# Reading substitutions in a minibinder against a Knr4/Smi1-like protein

The target is a Knr4/Smi1-like domain-containing protein from Clostridia, or possibly one domain of it. Its site is built largely from loops and helices, mixing aromatic side chains, acidic groups and exposed backbone.

Target sequence: MYKELILELTQNNEYVKIQSPCTGEEIEKAEKAVGYPFPKELWELLYELDGDKYLLLSAKEIIAQAILNRETQEMYSDEEFAKELDKFIFFATNGCGDYYCYHADSDGVIDENAIYIWEHEMFCWKQVAASMVELITRYYHDEI

The starting design is a 64-residue helical minibinder: MTIREQVRAAMRANRGELRRAGTHENYELLKRILRDLLASTPPEQRDEVRKVGRAFYGVDPAEL

Folding the sequences together gives this model.
């Protein structure tokens, strides 16, 4: 589903390079590193493709970003934006320093029906999609 | 302007190219932007440019 959608939306984009799927063990490793169970749609995505070198992060890049977020949180521990950085699953990026993500509530529960953009310049985050299909579609339509 | 604001301005000036190249192909452009900024930054502020580049753009300081 996601692989075919991306191929249809990116037919003339030489930068998109869909990578081979994750194993379940690789996804579980990423969950442990991030600190939250991944939503079902993120599991489905990673089972179809391990990032695309363009919009979607690989499991290794998701892990690396989670580690960097904690490092950034420590670097900027006196700033309000840093307090939330351990409450996201960053899984995609626009290449400009902003990330698409899921968010955990105060009880540590991920809202599986909301995908946000985290905007580093504004230190804010807002919902941009209700599903992975909507996120991918809206991104390639330049809506987000 | 603070260093964070200067880095943000430099990146914003290149936003279209960064977005078109995507997360992997834009890395060389990110490094180029930061290297150019470093060249015009007083030595005592260069570590802060590297810090911002890593924190907000994921650029390894060792590659600058």
């Amino acid at each position: 589903m996601y692989k075919e959608l991306i191929l249809e939306l990116t037919q003339n984009n030489e930068y998109v390079k869909i990578q081979s799927p994750c194993t379940g063990e690789e996804i579980e490793k990423a969950e442990k590193a991030v600190g939250y169970p991944f939503p079902k749609e993120l599991w489905e995505l990673l089972y179809e493709l391990d990032g695309d070198k363009y919009l979607l992060l690989s499991a290794k890049e998701i892990i690396a970003q989670a580690i960097l977020n904690r490092e950034t949180q420590e670097m900027y521990s006196d700033e309000e934006f840093a307090k939330e950085l351990d409450k996201f699953i960053f899984f995609a990026t626009n290449g400009c320093g902003d990330y698409y993500c899921y968010h955990a509530d105060s009880d540590g529960v991920i809202d599986e029906n909301a995908i946000y953009i985290w905007e580093h310049e504004m230190f804010c985050w807002k919902q941009v999609a209700a599903s992975m299909v909507e996120l991918i579609t809206r991104y390639y339509h330049d809506e987000i | 302007m603070t260093i964070r604001e200067q880095v943000r301005a430099a990146m914003r000036a290149n936003r279209g190219e960064l977005r078109r190249a995507g997360t992997h192909e834009n890395y060389e452009l990110l490094k180029r932007i930061l290297r150019d900024l470093l060249a015009s930054t007083p030595p005592e502020q260069r570590d802060e440019v590297r810090k911002v580049g890593r924190a907000f753009y994921g650029v390894d300081p060792a590659e600058l």

All structures and binding changes here are computed predictions, not experimental observations. Each mutant is made from the current lead, meaning the best design so far, and compared with it.

## 1. Y57Q

If the binder is given Y57Q, it will likely bind the target worse. Binder Y57, in helix 3, rests against target C96, G97 and H120 and hydrogen-bonds to H120. Glutamine only grazes them and loses that bond, a possible source of the penalty. The starting design remains the lead.

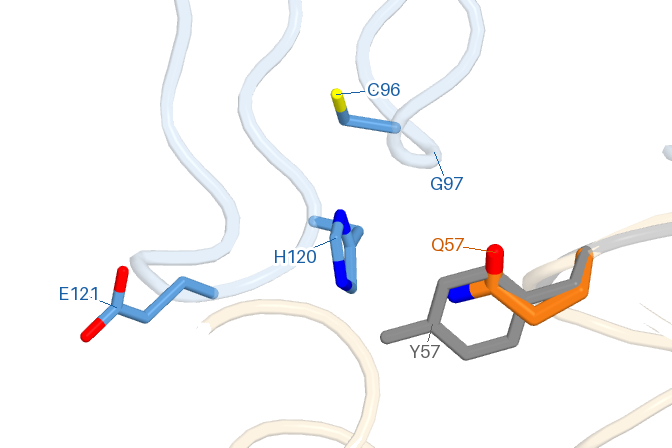
Y57Q near target C96, G97 and H120, with the old side chain gray, the new one orange and target residues blue. In every panel, a dashed line is a polar contact in that particular model; a bond that most other predictions lack is treated as absent in the text.

## 2. V52S and Y57N

With V52S and Y57N in place, the target is predicted to be engaged about as well as by the current lead. Binder position 52, in helix 3, only brushes target Y76 either way, while N57 loses the tyrosine's packing and hydrogen bond. Helix 1 contacts also shift: binder R8 reaches target H120, and binder R12 trades target E121 for D98. That rearrangement may offset losing the ring. Neither substitution is kept.

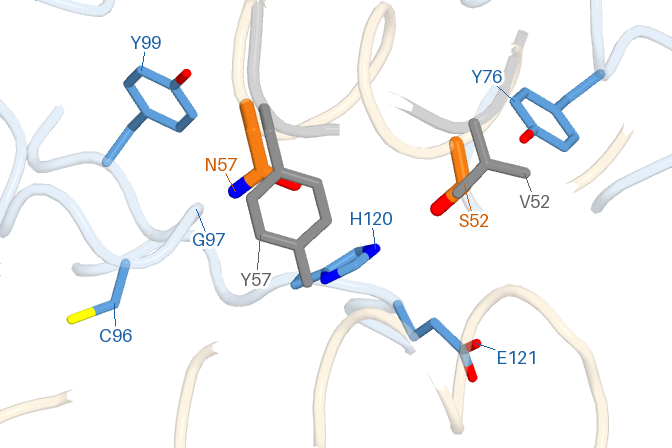
V52S and Y57N with target Y76, C96, G97, Y99 and H120.

## 3. K51E

Note on K51E: predicted binding goes down. Binder K51, in helix 3, lies against target M75 and Y76, whereas glutamate keeps only M75. A negative charge may be unwelcome along a stretch of target that includes E71 and E79. Lysine stays.

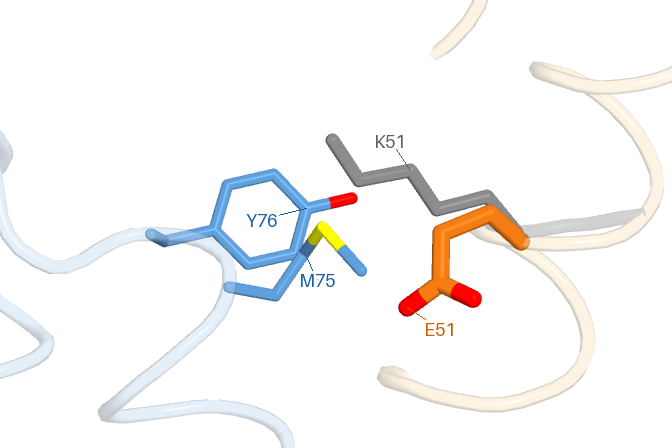
K51E beside target M75 and Y76.

## 4. R4Q and R19Y

Compared with the current lead, the binder carrying R4Q and R19Y shows a large loss of predicted affinity. Both arginines sit in helix 1. R4 contacts target Y76 and F123 and pairs with E79. R19 forms a salt bridge with target D142 and hydrogen-bonds to the backbone of Y139 and I144, a network tyrosine is poorly equipped to reproduce.

The mutant cannot be placed reliably on the target, so its contacts are unknown, and neither substitution can be blamed alone. Both are dropped.

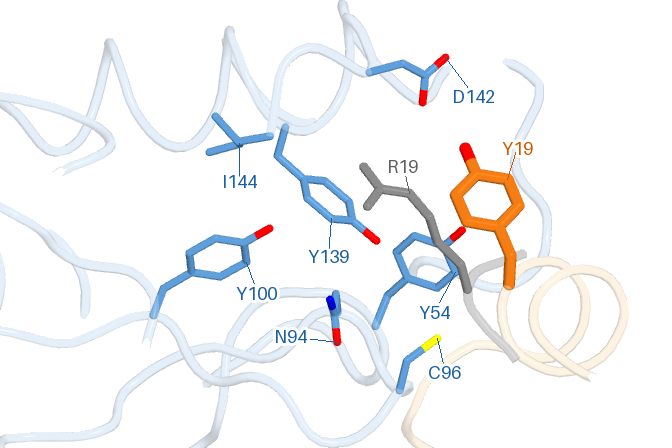
R19Y with target Y54, Y139, D142 and I144.

## 5. T23F

Given T23F, the binder is expected to bind the target far better. Binder T23, in the loop after helix 1, touches target K53 and Y54 and shares a backbone hydrogen bond with Y54. Phenylalanine preserves all this and extends to target L55, L56, L57, E61 and T93. Binder K51 also gains a hydrogen bond to the backbone of target M75.

A ring is chemically reasonable on this leucine-rich patch, though the added contacts need not be what causes the gain. This mutant becomes the lead.

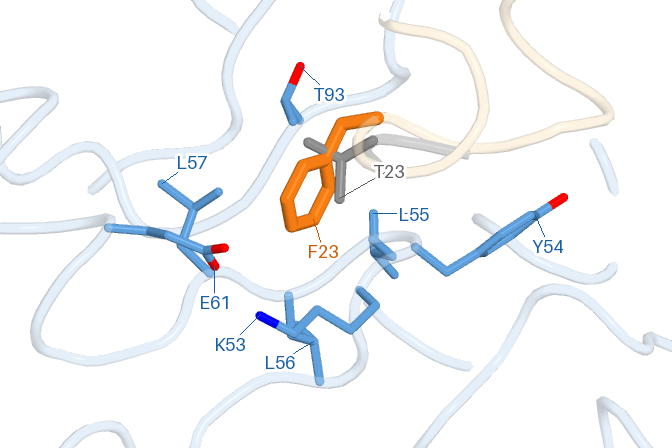
T23F among target K53, Y54, L55, L56, L57, E61 and T93.

## 6. K51A

With K51A in place, modelled binding roughly matches the current lead. Alanine still touches target M75 but gives up the hydrogen bond to its backbone and the contact with Y76. Since these appear dispensable, the K51E penalty more plausibly comes from adding negative charge. The lead keeps K51.

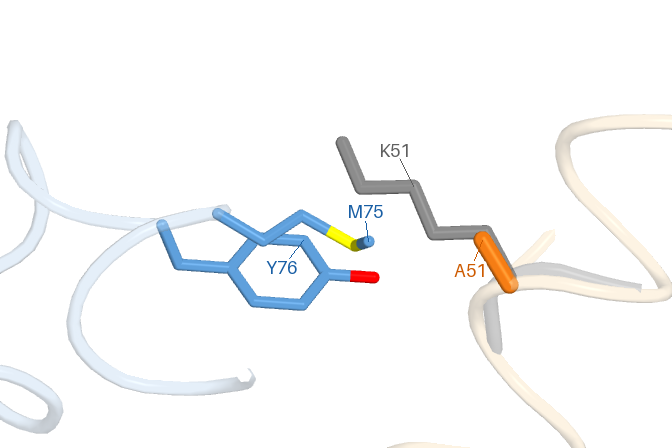
K51A next to target M75 and Y76.

## 7. A21L

For A21L, predicted binding stays put. At the end of binder helix 1, both alanine and leucine lean on target Y15. A salt bridge appears between binder E25 and target K17, without evident benefit. The lead is unchanged.

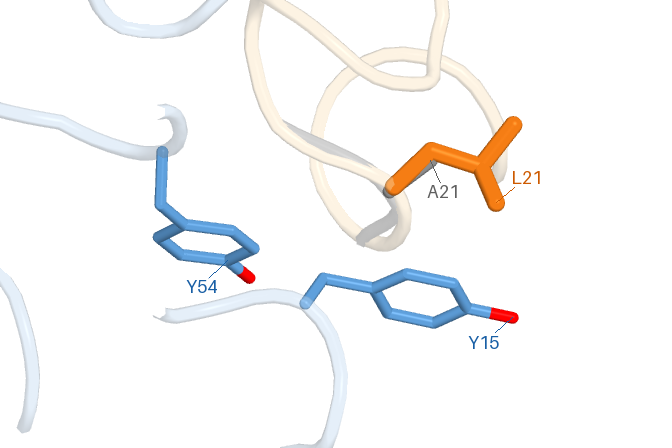
A21L with target Y15 and Y54.

## 8. R12M and V52L

Relative to the current lead, the binder carrying R12M and V52L loses predicted affinity. In helix 1, methionine gives up R12's salt bridge to target E121 and finds no stable partner. Binder L52, like valine, only skims target Y76.

Binder R8 also loses its hydrogen bonds to the backbone of target H120 and E121, although binder Y57 gains one to E121. A looser hold on that loop could explain the loss, but the two substitutions are not separated. Neither is kept.

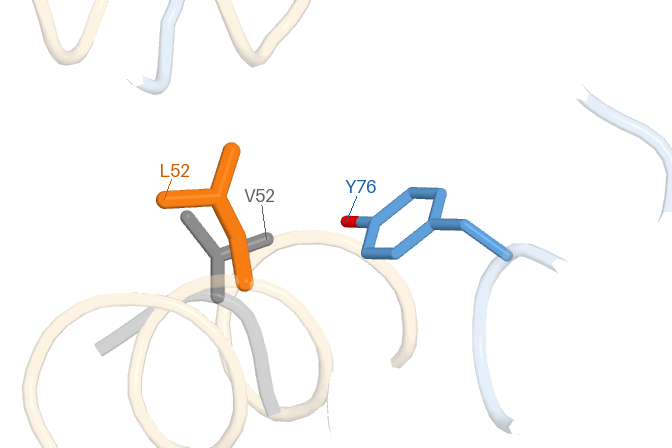
V52L beside target Y76.

## 9. R20I

If the binder is given R20I, it will likely bind much as before. This helix 1 residue hydrogen-bonds to target Y54 through its own backbone, which isoleucine does too, so the side chain seems to matter little. R20 stays.

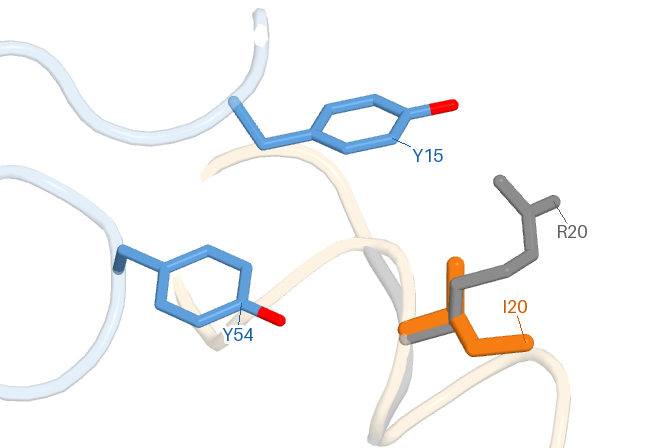
R20I near target Y15 and Y54.

## 10. R12K and F23Y

With R12K and F23Y in place, predicted engagement is on a par with the current lead. Binder Y23 retains the ring's packing and adds hydrogen bonds to target E61 and the backbone of K53 and L56. Binder K12 fails to hold the salt bridge to target E121. The effects may cancel, or both may be small. Neither is carried forward.

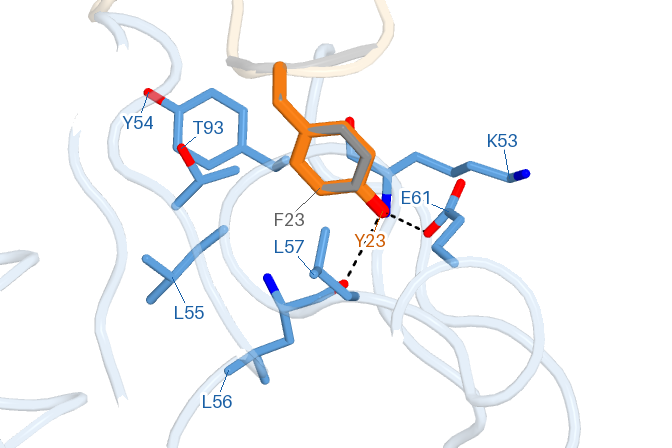
F23Y with target K53, Y54, L56 and E61.

## 11. F23S

Note on F23S: computed binding holds about steady. Serine loses the ring's packing, keeps the backbone pairing with target Y54 and adds another hydrogen bond to that residue's backbone.

This is surprising after T23F, and it means ring packing alone cannot account for the ranking. The new bond may compensate, or branched threonine may suit this loop poorly, but the contacts do not settle it. F23 stays.

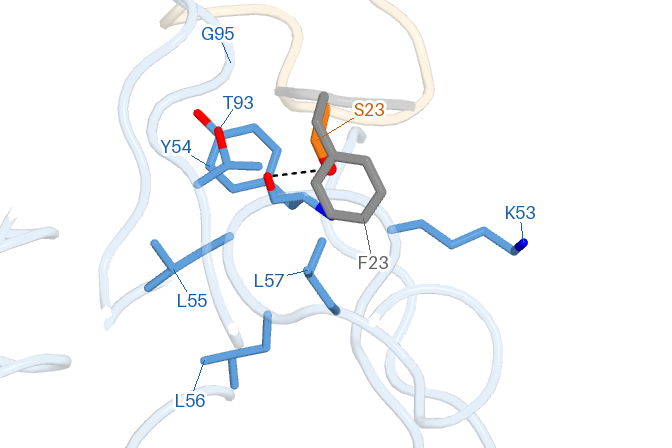
F23S with target K53, Y54, L55 and T93.

## 12. R8K and E48I

Against the current lead, the binder carrying R8K and E48I shows a large drop in predicted affinity. Binder R8, in helix 1, hydrogen-bonds to the backbone of target H120 and E121, while lysine merely rests on E121. In helix 3, I48 loses the glutamate's faint contact with target Y76, and binder K51 lets go of Y76 and the M75 backbone.

Loosening two parts of the interface together may be the cause, though each substitution's share is unknown. Both are discarded.

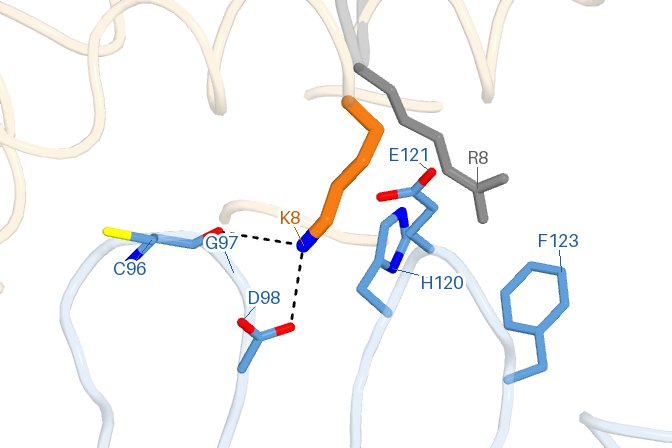
R8K near target D98, H120, E121 and F123.

## 13. R8F and A21L

If the binder receives R8F and A21L, it will likely bind the target better. Binder F8 replaces arginine's hydrogen bonds with packing against target H120 and E121, and binder R12 now also lies against E121. Binder L21 maintains the contact with target Y15.

Because A21L alone is neutral in the same background, R8F probably drives the gain, although the pair could cooperate. A flat ring may cover this loop better than flexible arginine or lysine. Both substitutions enter the lead.

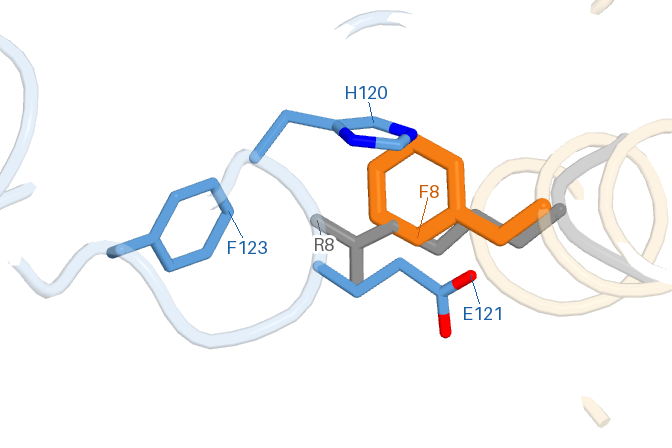
R8F with target H120, E121 and F123.

## 14. E25M and A55T

With E25M and A55T in place, the target is expected to be held about as well as by the current lead. In the binder loop, M25 still touches target Y15 but cannot form the salt bridge to K17. In helix 3, T55 keeps target T72 and exchanges M75 for Y76, while binder F56 loses Y76. Contacts seem to be redistributed without net benefit, and neither substitution is kept.

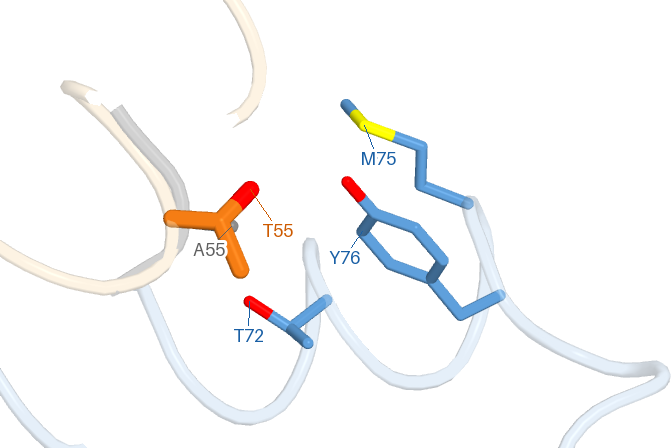
A55T beside target T72, M75 and Y76.

## 15. R4L and K51Q

For R4L with K51Q, predicted binding stays level. Binder L4 keeps target F123 but loses the salt bridge to E79, and binder F8 now reaches F123 too. Binder Q51 sits against target M75 and hydrogen-bonds to Y76.

R4's charge looks dispensable here, which casts suspicion on R19Y in mutant 4 without proving it responsible. The lead is unchanged.

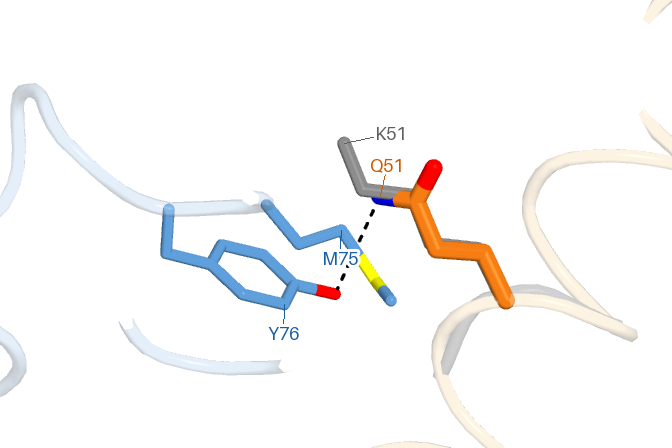
K51Q with target M75 and Y76.

## 16. F23T and R54Y

Compared with the current lead, the binder carrying F23T and R54Y shows essentially no change in predicted affinity. Binder T23 retreats to target K53, Y54 and T93. In helix 3, the tyrosine at binder position 54 keeps target L68, replaces the E71 salt bridge with a hydrogen bond, and adds packing against E71 and M75.

Given the earlier gain from T23F, the tyrosine may be making up for the reversal, but it is not tested alone. Neither is kept.

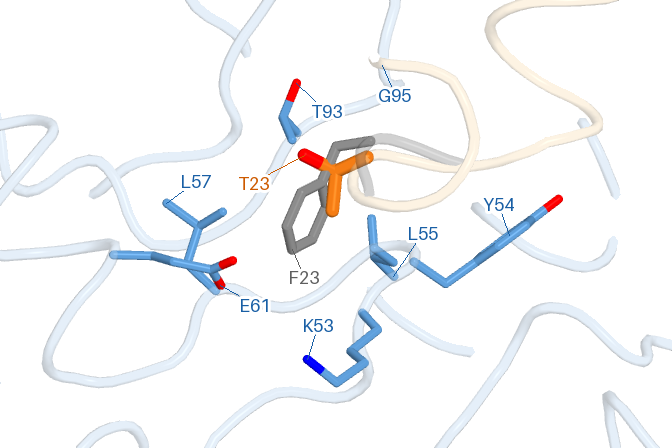
F23T among target K53, Y54, L55, L57 and T93.

## 17. H24E

If the binder is given H24E, it will likely bind about the same. Binder H24, in the loop, contacts target K53 through both packing and a backbone hydrogen bond. Glutamate makes no lasting contact, but binder F23 switches its backbone bond from target Y54 to K53. Binder R20 also releases Y54, and binder N26 settles against target G95. The loop appears able to readjust, and the lead keeps H24.

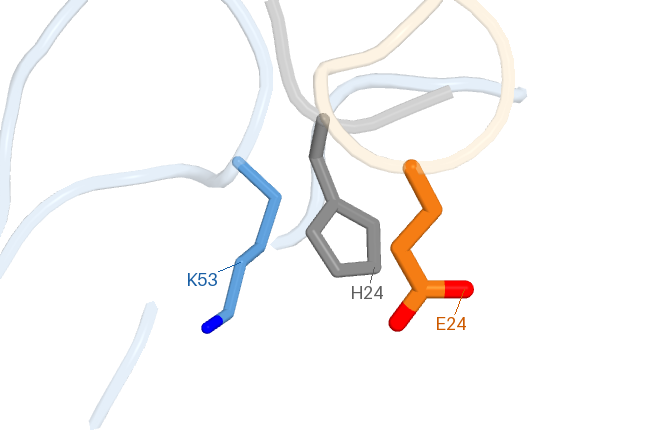
H24E beside target K53.

## The best design and what the target wants

The top-ranked design carries R8F, A21L and T23F and is predicted to bind far better than the start: MTIREQVFAAMRANRGELRRLGFHENYELLKRILRDLLASTPPEQRDEVRKVGRAFYGVDPAEL

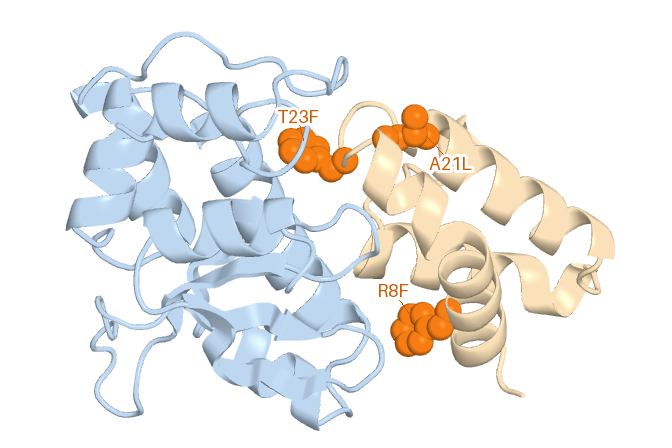
The whole final complex, with the target pale blue, the binder pale orange and the R8F, A21L and T23F side chains as orange spheres.

In binder helix 1, the predictions favor phenylalanine at position 8, against target H120 and E121. They also support keeping R19 for target D142 and the nearby backbone and, less firmly, R12 for target E121, although both are changed only in double mutants.

In the binder loop, they favor backbone pairing with target K53 or Y54, and phenylalanine over threonine at position 23. Serine does about as well there, as does tyrosine alongside R12K, so a ring is not essential. In helix 3, Y57 is preferred to glutamine beside target H120. Binder F56 sits in an aromatic cluster of target Y76, F81, W118, H120 and F123, though it is never varied.

Binder positions 20, 21 and 24 tolerate the substitutions tried, and position 51 accepts positive or neutral side chains. The predictions argue against glutamate at 51, against R12M with V52L, and most strongly against R4Q with R19Y and R8K with E48I.